# Minibinder variants against a thioesterase from Gammaproteobacteria

Target thioesterase: MPKVQIELPDNFTFSTELDVLIQHINRANHLANEHLIALLNEARTRYCEALKTAGADIDFRQFINADLAVVYQSEAKYGERLCIQVHAQDFSRYGCDFVYRVTEIQSGRPVAIAKTAMLQFDYENQKLAPVDADFAANFQRL

Starting binder: GLPPPPNFMLVGEAAGGEEDSDNVKVSLYTDGKLQELSADELKQFREENKDSEDVNEIFKADFDDN

This is the structural model for those sequences.
Amino acid sequence: MPKVQIELPDNFTFSTELDVLIQHINRANHLANEHLIALLNEARTRYCEALKTAGADIDFRQFINADLAVVYQSEAKYGERLCIQVHAQDFSRYGCDFVYRVTEIQSGRPVAIAKTAMLQFDYENQKLAPVDADFAANFQRL
Amino acid sequence: GLPPPPNFMLVGEAAGGEEDSDNVKVSLYTDGKLQELSADELKQFREENKDSEDVNEIFKADFDDN
């Protein structure tokens, strides 16, 4: 049976803020799960861009997000603004995990936590590729 | 047998906060859409691919015990 287990770090090294948009809300004013996933993807993109701006020597175009585990803690509503924190951890031969914490900014209400695998992929050979020994150090730039 | 990670992402969703590992819905996320996999479909997919190093590495991140 598949299980979801997400351990959050003591500190997140990156955060960004994103609005809950009306186009993804049902009549009960709740954010659809697909849209929350899209916001996580946006936060990940911003995190990767911040690392590049800080000088990380990583071509993130060579990484895939192979999976995502999400625990929904409360529903987000139209008019709310979310803080999404991102942190890289659990470094391995092929990459690492990104973990996420989503909170509503005004109240601090927990909305979701998530984890995805960031794995280097060799598109020419269609297989995972080991990262360099210096890979993990790039994430200390934030 | 399956391929290739580039065109989809496996998504495991749990509700109710910090517990409830037995209530996990698994979907394929492609082009902004979720398509749920049944428990039997997921079991079959994992069994067919258990000897693939790449597929096993993909699954261990979120859905395998560590």
């Amino acid at each position: 049976m598949p299980k979801v287990q997400i351990e959050l770090p003591d500190n997140f090294t990156f955060s960004t803020e994103l609005d809950v948009l009306i186009q993804h809300i049902n009549r009960a004013n709740h954010l659809a799960n697909e849209h929350l996933i899209a916001l996580l993807n946006e936060a990940r993109t911003r995190y990767c861009e911040a690392l590049k701006t800080a000088g990380a020597d990583i071509d993130f175009r060579q990484f895939i997000n192979a999976d995502l585990a999400v625990v929904y803690q409360s529903e987000a509503k139209y008019g709310e603004r979310l803080c999404i924190q991102v942190h890289a951890q659990d470094f391995s031969r092929y990459g690492c995990d990104f973990v996420y914490r989503v909170t509503e900014i005004q109240s601090g209400r927990p909305v979701a936590i998530a984890k995805t695998a960031m794995l280097q992929f060799d598109y020419e050979n269609q297989k995972l590729a080991p990262v360099d020994a210096d890979f993990a150090a790039n994430f200390q730039r934030l | 047998g399956l391929p290739p990670p580039p065109n989809f992402m496996l998504v495991g969703e749990a509700a109710g906060g910090e517990e409830d590992s037995d209530n996990v819905k698994v979907s394929l996320y492609t082009d902004g859409k979720l398509q749920e996999l049944s428990a039997d479909e997921l079991k079959q997919f994992r069994e067919e691919n258990k000897d693939s190093e790449d597929v096993n590495e993909i699954f261990k991140a979120d859905f395998d015990d560590n």

All structures here are computer models, and every effect on binding is predicted from them rather than measured.

1. Binder E13 hydrogen-bonds to target N33 and Y72 and rests against the Y72 ring. What does E to G at position 13 do? Result: The variant is predicted to bind worse, so the starting design remains the incumbent, the best so far. No reliable bound arrangement emerges, perhaps because flexible glycine loosens the binder strand that pairs with the target.

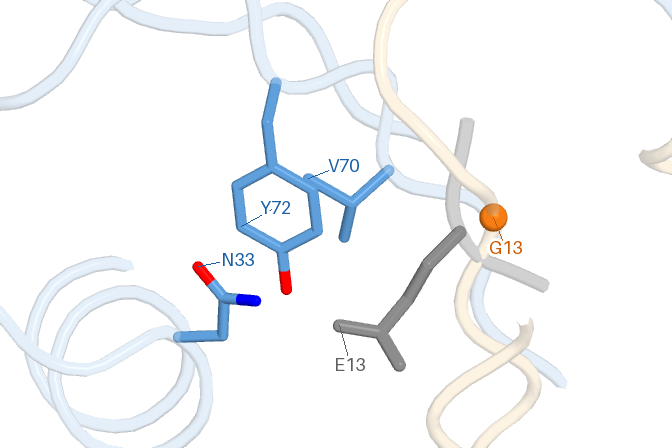
E to G at position 13, with the old side chain in gray, the new residue in orange and target N33, V70 and Y72 in blue. Only one of the repeated predictions is pictured each time, with dashes for its possible hydrogen bonds; the discussion ignores those that don't recur across predictions.

2. Binder S21 grazes target P2, K3 and V4, while binder V24 packs against them. How do S to L at position 21 and V to L at position 24 fare? Result: The pair comes out behind in the prediction and is dropped. Its placement is uncertain, so the contacts offer no explanation.

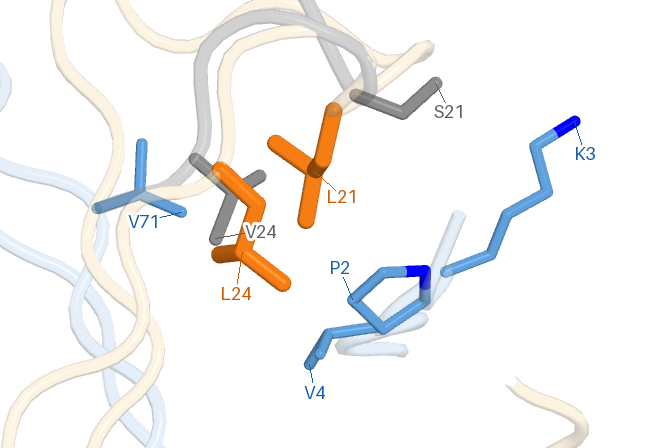
S to L at position 21 and V to L at position 24, near target P2, K3 and V4.

3. Binder L10 makes backbone hydrogen bonds with target A66 and L68, as binder G12 does with L68 and V70. What follows from L to D at position 10 and G to R at position 12? Result: The changes are predicted to weaken binding, and the incumbent stays. No dependable complex is modelled; either new charge may suit this largely nonpolar stretch poorly.

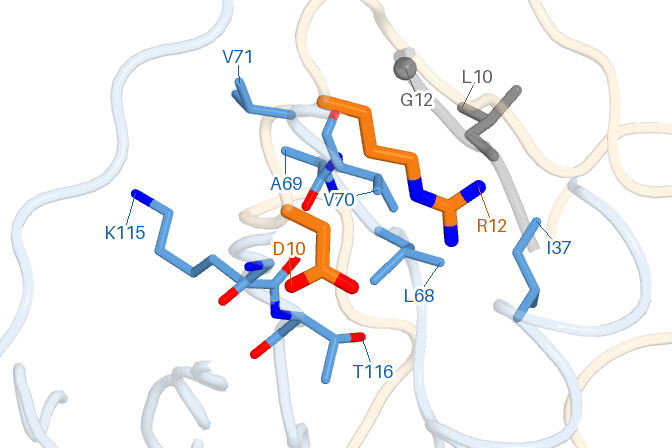
Overlay of L to D at position 10 and G to R at position 12, near target L68, A69 and V70.

4. Binder L10 pairs with the backbone of target A66 and L68, and binder A14 with that of V70 and Y72. What about L to V at position 10 with A to G at position 14? Result: This variant is predicted to bind worse and is set aside. It cannot be placed confidently. Glycine may destabilize the strand, though neither change is tested alone.

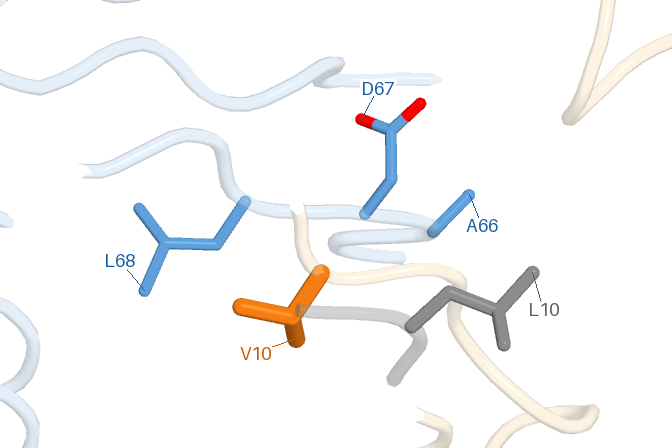
Overlay of L to V at position 10, near target A66, D67 and L68.

5. Binder V11 touches target I37 and L68, while binder D62 lies against target K115 and the similarly negative D67. How do V to L at position 11 and D to Y at position 62 compare with the incumbent? Result: They come out behind in the prediction and are not kept. No convincing fit is found. Leucine may sit poorly in valine's space, masking any benefit from removing the repulsion.

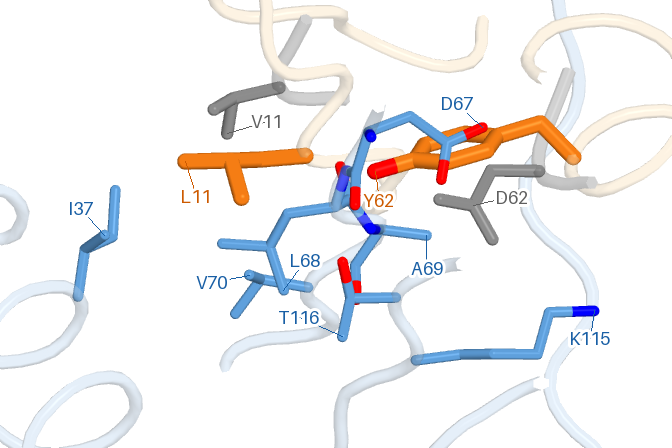
Overlay of V to L at position 11 and D to Y at position 62, near target I37, D67, L68 and K115.

6. Binder F8 brushes target N65, and binder L10 bonds to the backbone of target A66 and L68. What happens with F to L at position 8 and L to F at position 10? Result: Predicted binding is about the same, so the incumbent stands. Both positions keep their contacts, although binder P5 leaves target I64. Backbone pairing probably lets position 10 accept another hydrophobic side chain.

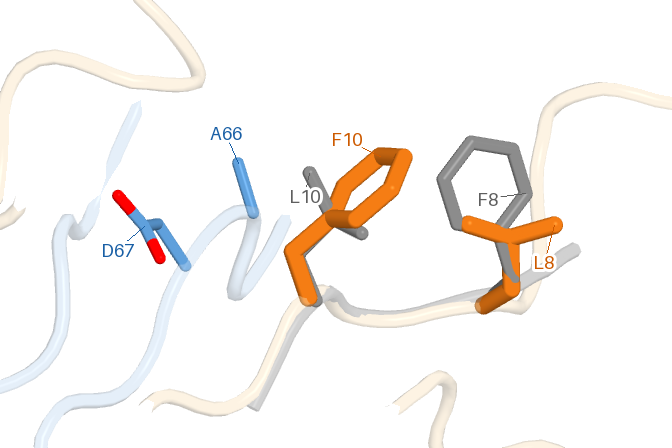
F to L at position 8 and L to F at position 10, near target A66 and D67.

7. Binder V11 sits against target I37 and L68, and binder G16 shares a backbone hydrogen bond with target Y72. What do V to K at position 11 and G to Y at position 16 do? Result: Together they are predicted to weaken binding, and both are discarded. The bound position is uncertain; a lysine charge against nonpolar side chains is one plausible cause.

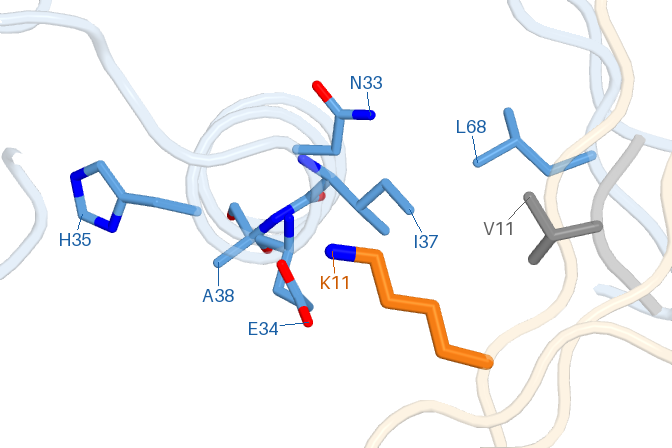
Overlay of V to K at position 11, near target E34, I37 and L68.

8. Binder M9 contacts target N65, D67 and L68, while binder G17 skims target V71, Y72 and Q73. How do M to I at position 9 and G to I at position 17 fare? Result: The variant is predicted to bind worse, leaving the incumbent in place. No trustworthy complex emerges. Branched isoleucine might lack methionine's reach or restrict the glycine loop.

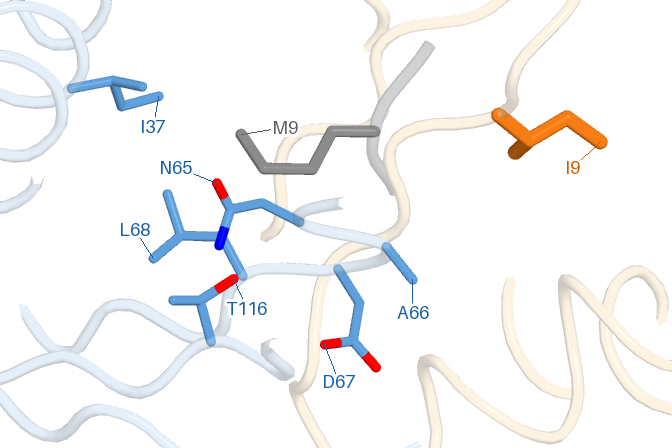
Overlay of M to I at position 9, near target N65, D67 and L68.

9. D54, on the binder's second helix, rests against target K127 and L128. What is the effect of D to V at position 54? Result: This variant is predicted to bind far better and becomes the incumbent. V54 nestles against target I64, F121 and L128, a hydrophobic patch that likely suits valine much more than a charged carboxylate. Nearby, binder E53 gains a hydrogen bond to the target L128 backbone and binder E57 reaches target L119, while binder E13 loses its bond to target N33.

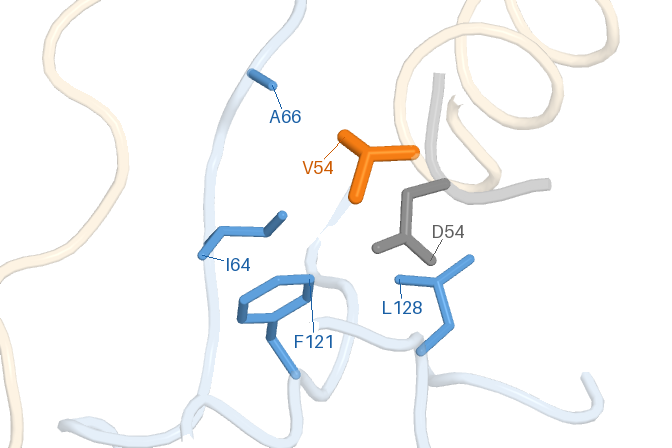
Overlay of D to V at position 54, near target I64, F121 and L128.

10. Binder E13 bonds to and leans on target Y72; binder E19 pairs with the backbone of target I6 and touches I113. What comes of E to I at position 13 and E to K at position 19? Result: The prediction is roughly level, and neither change is kept. Binder I13 packs against target N33 and Y72, while binder K19 keeps the backbone bond but loses I113. The side-chain hydrogen bond at position 13 appears replaceable.

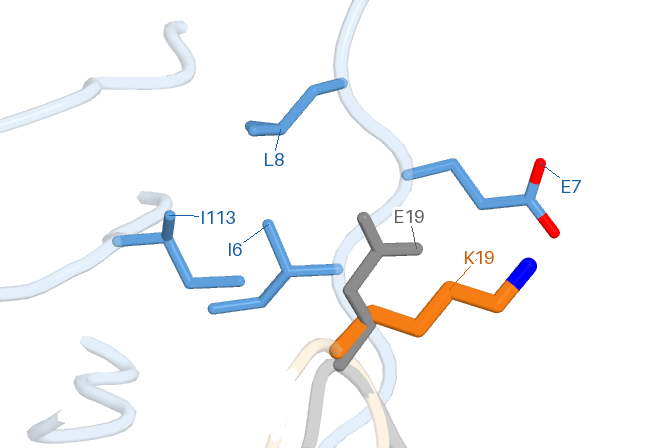
E to K at position 19, near target I6 and I113.

11. Binder G16 bonds to the backbone of target Y72, and binder V24 contacts target P2, K3 and V4. What about G to P at position 16 with V to M at position 24? Result: The pair comes out ahead in the prediction and is carried forward. P16 trades the backbone bond for packing against target V71, Y72 and Q73, while M24 retains P2 and V4. Proline may stiffen the loop and add contact surface, but its share is not isolated.

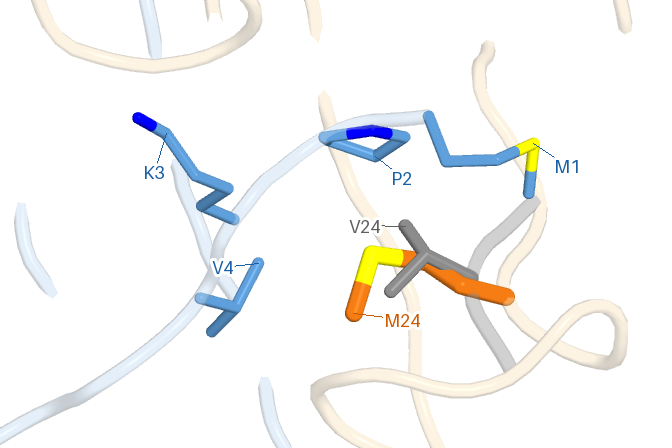
V to M at position 24, near target P2, K3 and V4.

12. Binder G12 pairs with the backbone of target L68 and V70, and binder M24 touches target P2 and V4. What do G to F at position 12 and M to V at position 24 do? Result: They are predicted to strengthen binding, giving a new incumbent. F12 keeps the backbone bonds and reaches target M1 and P2, while V24 holds only V4. The ring may help gather the target's N-terminus against the binder, although the gain belongs to the pair.

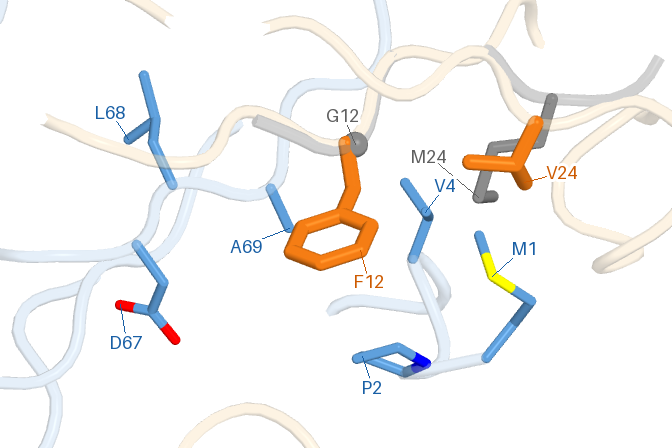
G to F at position 12 and M to V at position 24, near target M1, P2, V4 and L68.

13. Binder E57 lies against target L119 and L128. How does E to D at position 57 fare? Result: Predicted binding hardly moves, and the incumbent stays. The shorter D57 only grazes L119, suggesting that glutamate's packing against these leucines contributes little.

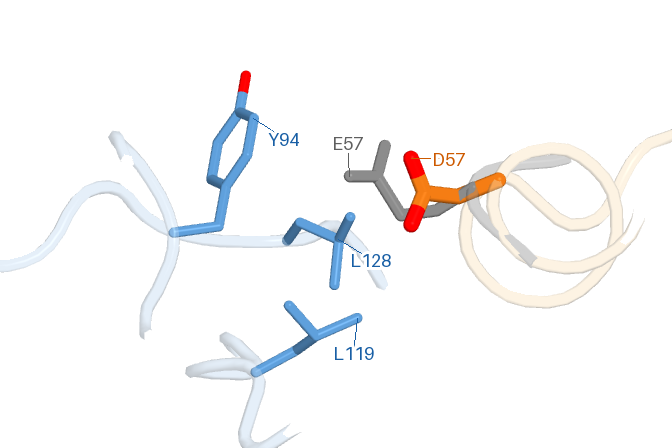
E to D at position 57, near target Y94, L119 and L128.

14. Binder E57 contacts target L119 and L128, while binder D62 now touches target M1 and bonds to its backbone. What follows from E to L at position 57 and D to Y at position 62? Result: The variant is predicted to bind better and takes over as incumbent. L57 rests on target L119. Y62 hydrogen-bonds to target D67, packs against D67 and A69, and pairs with the K3 backbone. Uncharged side chains plausibly suit these nonpolar and acidic neighbours. The same tyrosine appears in variant 5, so its partner change or the surrounding design probably matters.

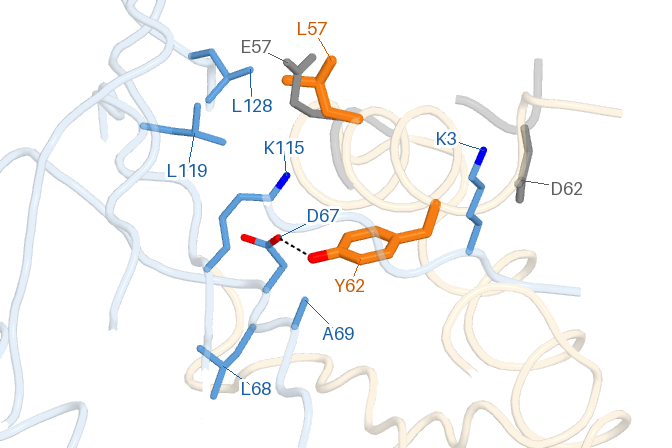
Overlay of E to L at position 57 and D to Y at position 62, near target K3, D67, A69 and L119.

15. Binder M9 touches target N65, A66 and L68, and binder Y29 leans on target E34 and I37. What happens with M to I at position 9 and Y to R at position 29? Result: The pair is predicted to weaken binding and is dropped. I9 gains a backbone bond with A66 but packs only there, R29 just brushes target N41, and binder V11 loses target I37. Thinner packing around I37 and L68 is the likely cost.

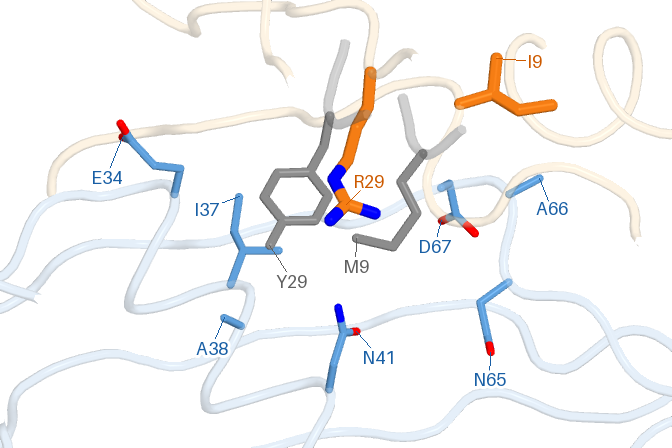
M to I at position 9 and Y to R at position 29, near target E34, I37, N41 and A66.

16. Binder A14 makes backbone hydrogen bonds with target V70 and Y72. What does A to M at position 14 do? Result: It comes out about even in the prediction and is not adopted. M14 keeps those bonds and adds packing against target V4, V70 and V71. Losses elsewhere may offset this, as binder V26 leaves target P2 and binder Y62 leaves target A69.

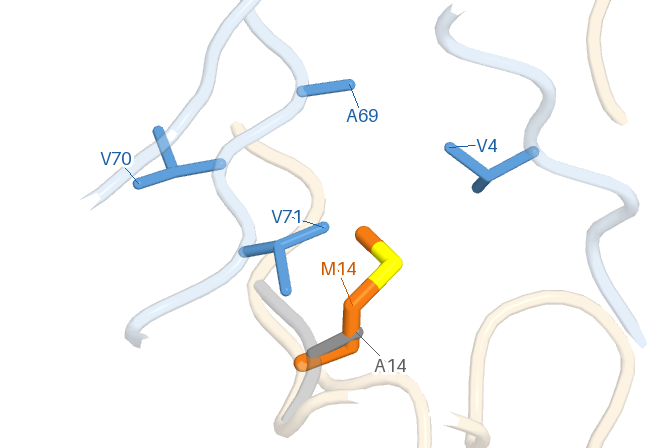
A to M at position 14, near target V4, V70 and V71.

17. Binder E13 bonds to and rests against target Y72, while binder D22 lightly contacts target M1. How do E to V at position 13 and D to S at position 22 fare? Result: Predicted binding is essentially unchanged, so the incumbent holds. V13 merely skims target V70 and Y72, and S22 settles against M1. Supporting the strand may matter more at position 13 than any particular contact.

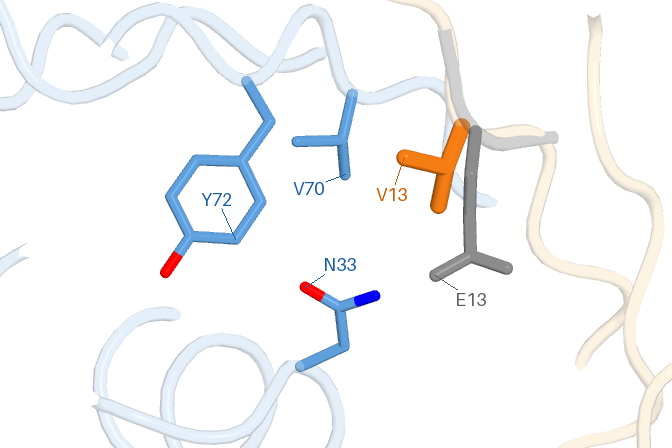
E to V at position 13, near target N33, V70 and Y72.

The best design overall is variant 14, which is predicted to bind far better than the start. It carries G to F at position 12, G to P at position 16, D to V at position 54, E to L at position 57 and D to Y at position 62.

Final binder: GLPPPPNFMLVFEAAPGEEDSDNVKVSLYTDGKLQELSADELKQFREENKDSEVVNLIFKAYFDDN

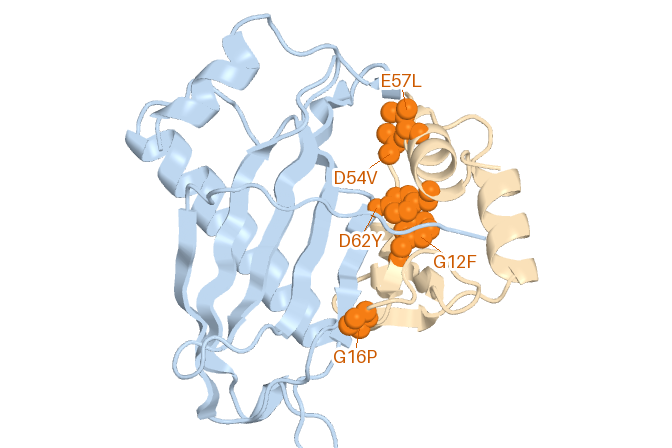
The whole final complex, with the target in pale blue, the binder in pale orange and side chains that differ from the start as orange spheres.

The predictions favor a binder strand whose positions 10, 12 and 14 pair with the target backbone from A66 to Y72, with binder M9, V11 and Y29 covering the surface around target I37 and L68. The clearest single preference is for a nonpolar valine at position 54, against target I64, F121 and L128. Paired changes also support an aromatic ring at 12 beside target P2, proline at 16 against target V71 to Q73, leucine at 57 on target L119 and tyrosine at 62 bonding to target D67.

Binder positions 10, 13 and 14 tolerate some hydrophobic alternatives without a predicted gain. The models argue against glycine at 13 and, less certainly because the changes come in pairs, against glycine at 14, charges at 10 to 12, and replacing M9, V11 or Y29.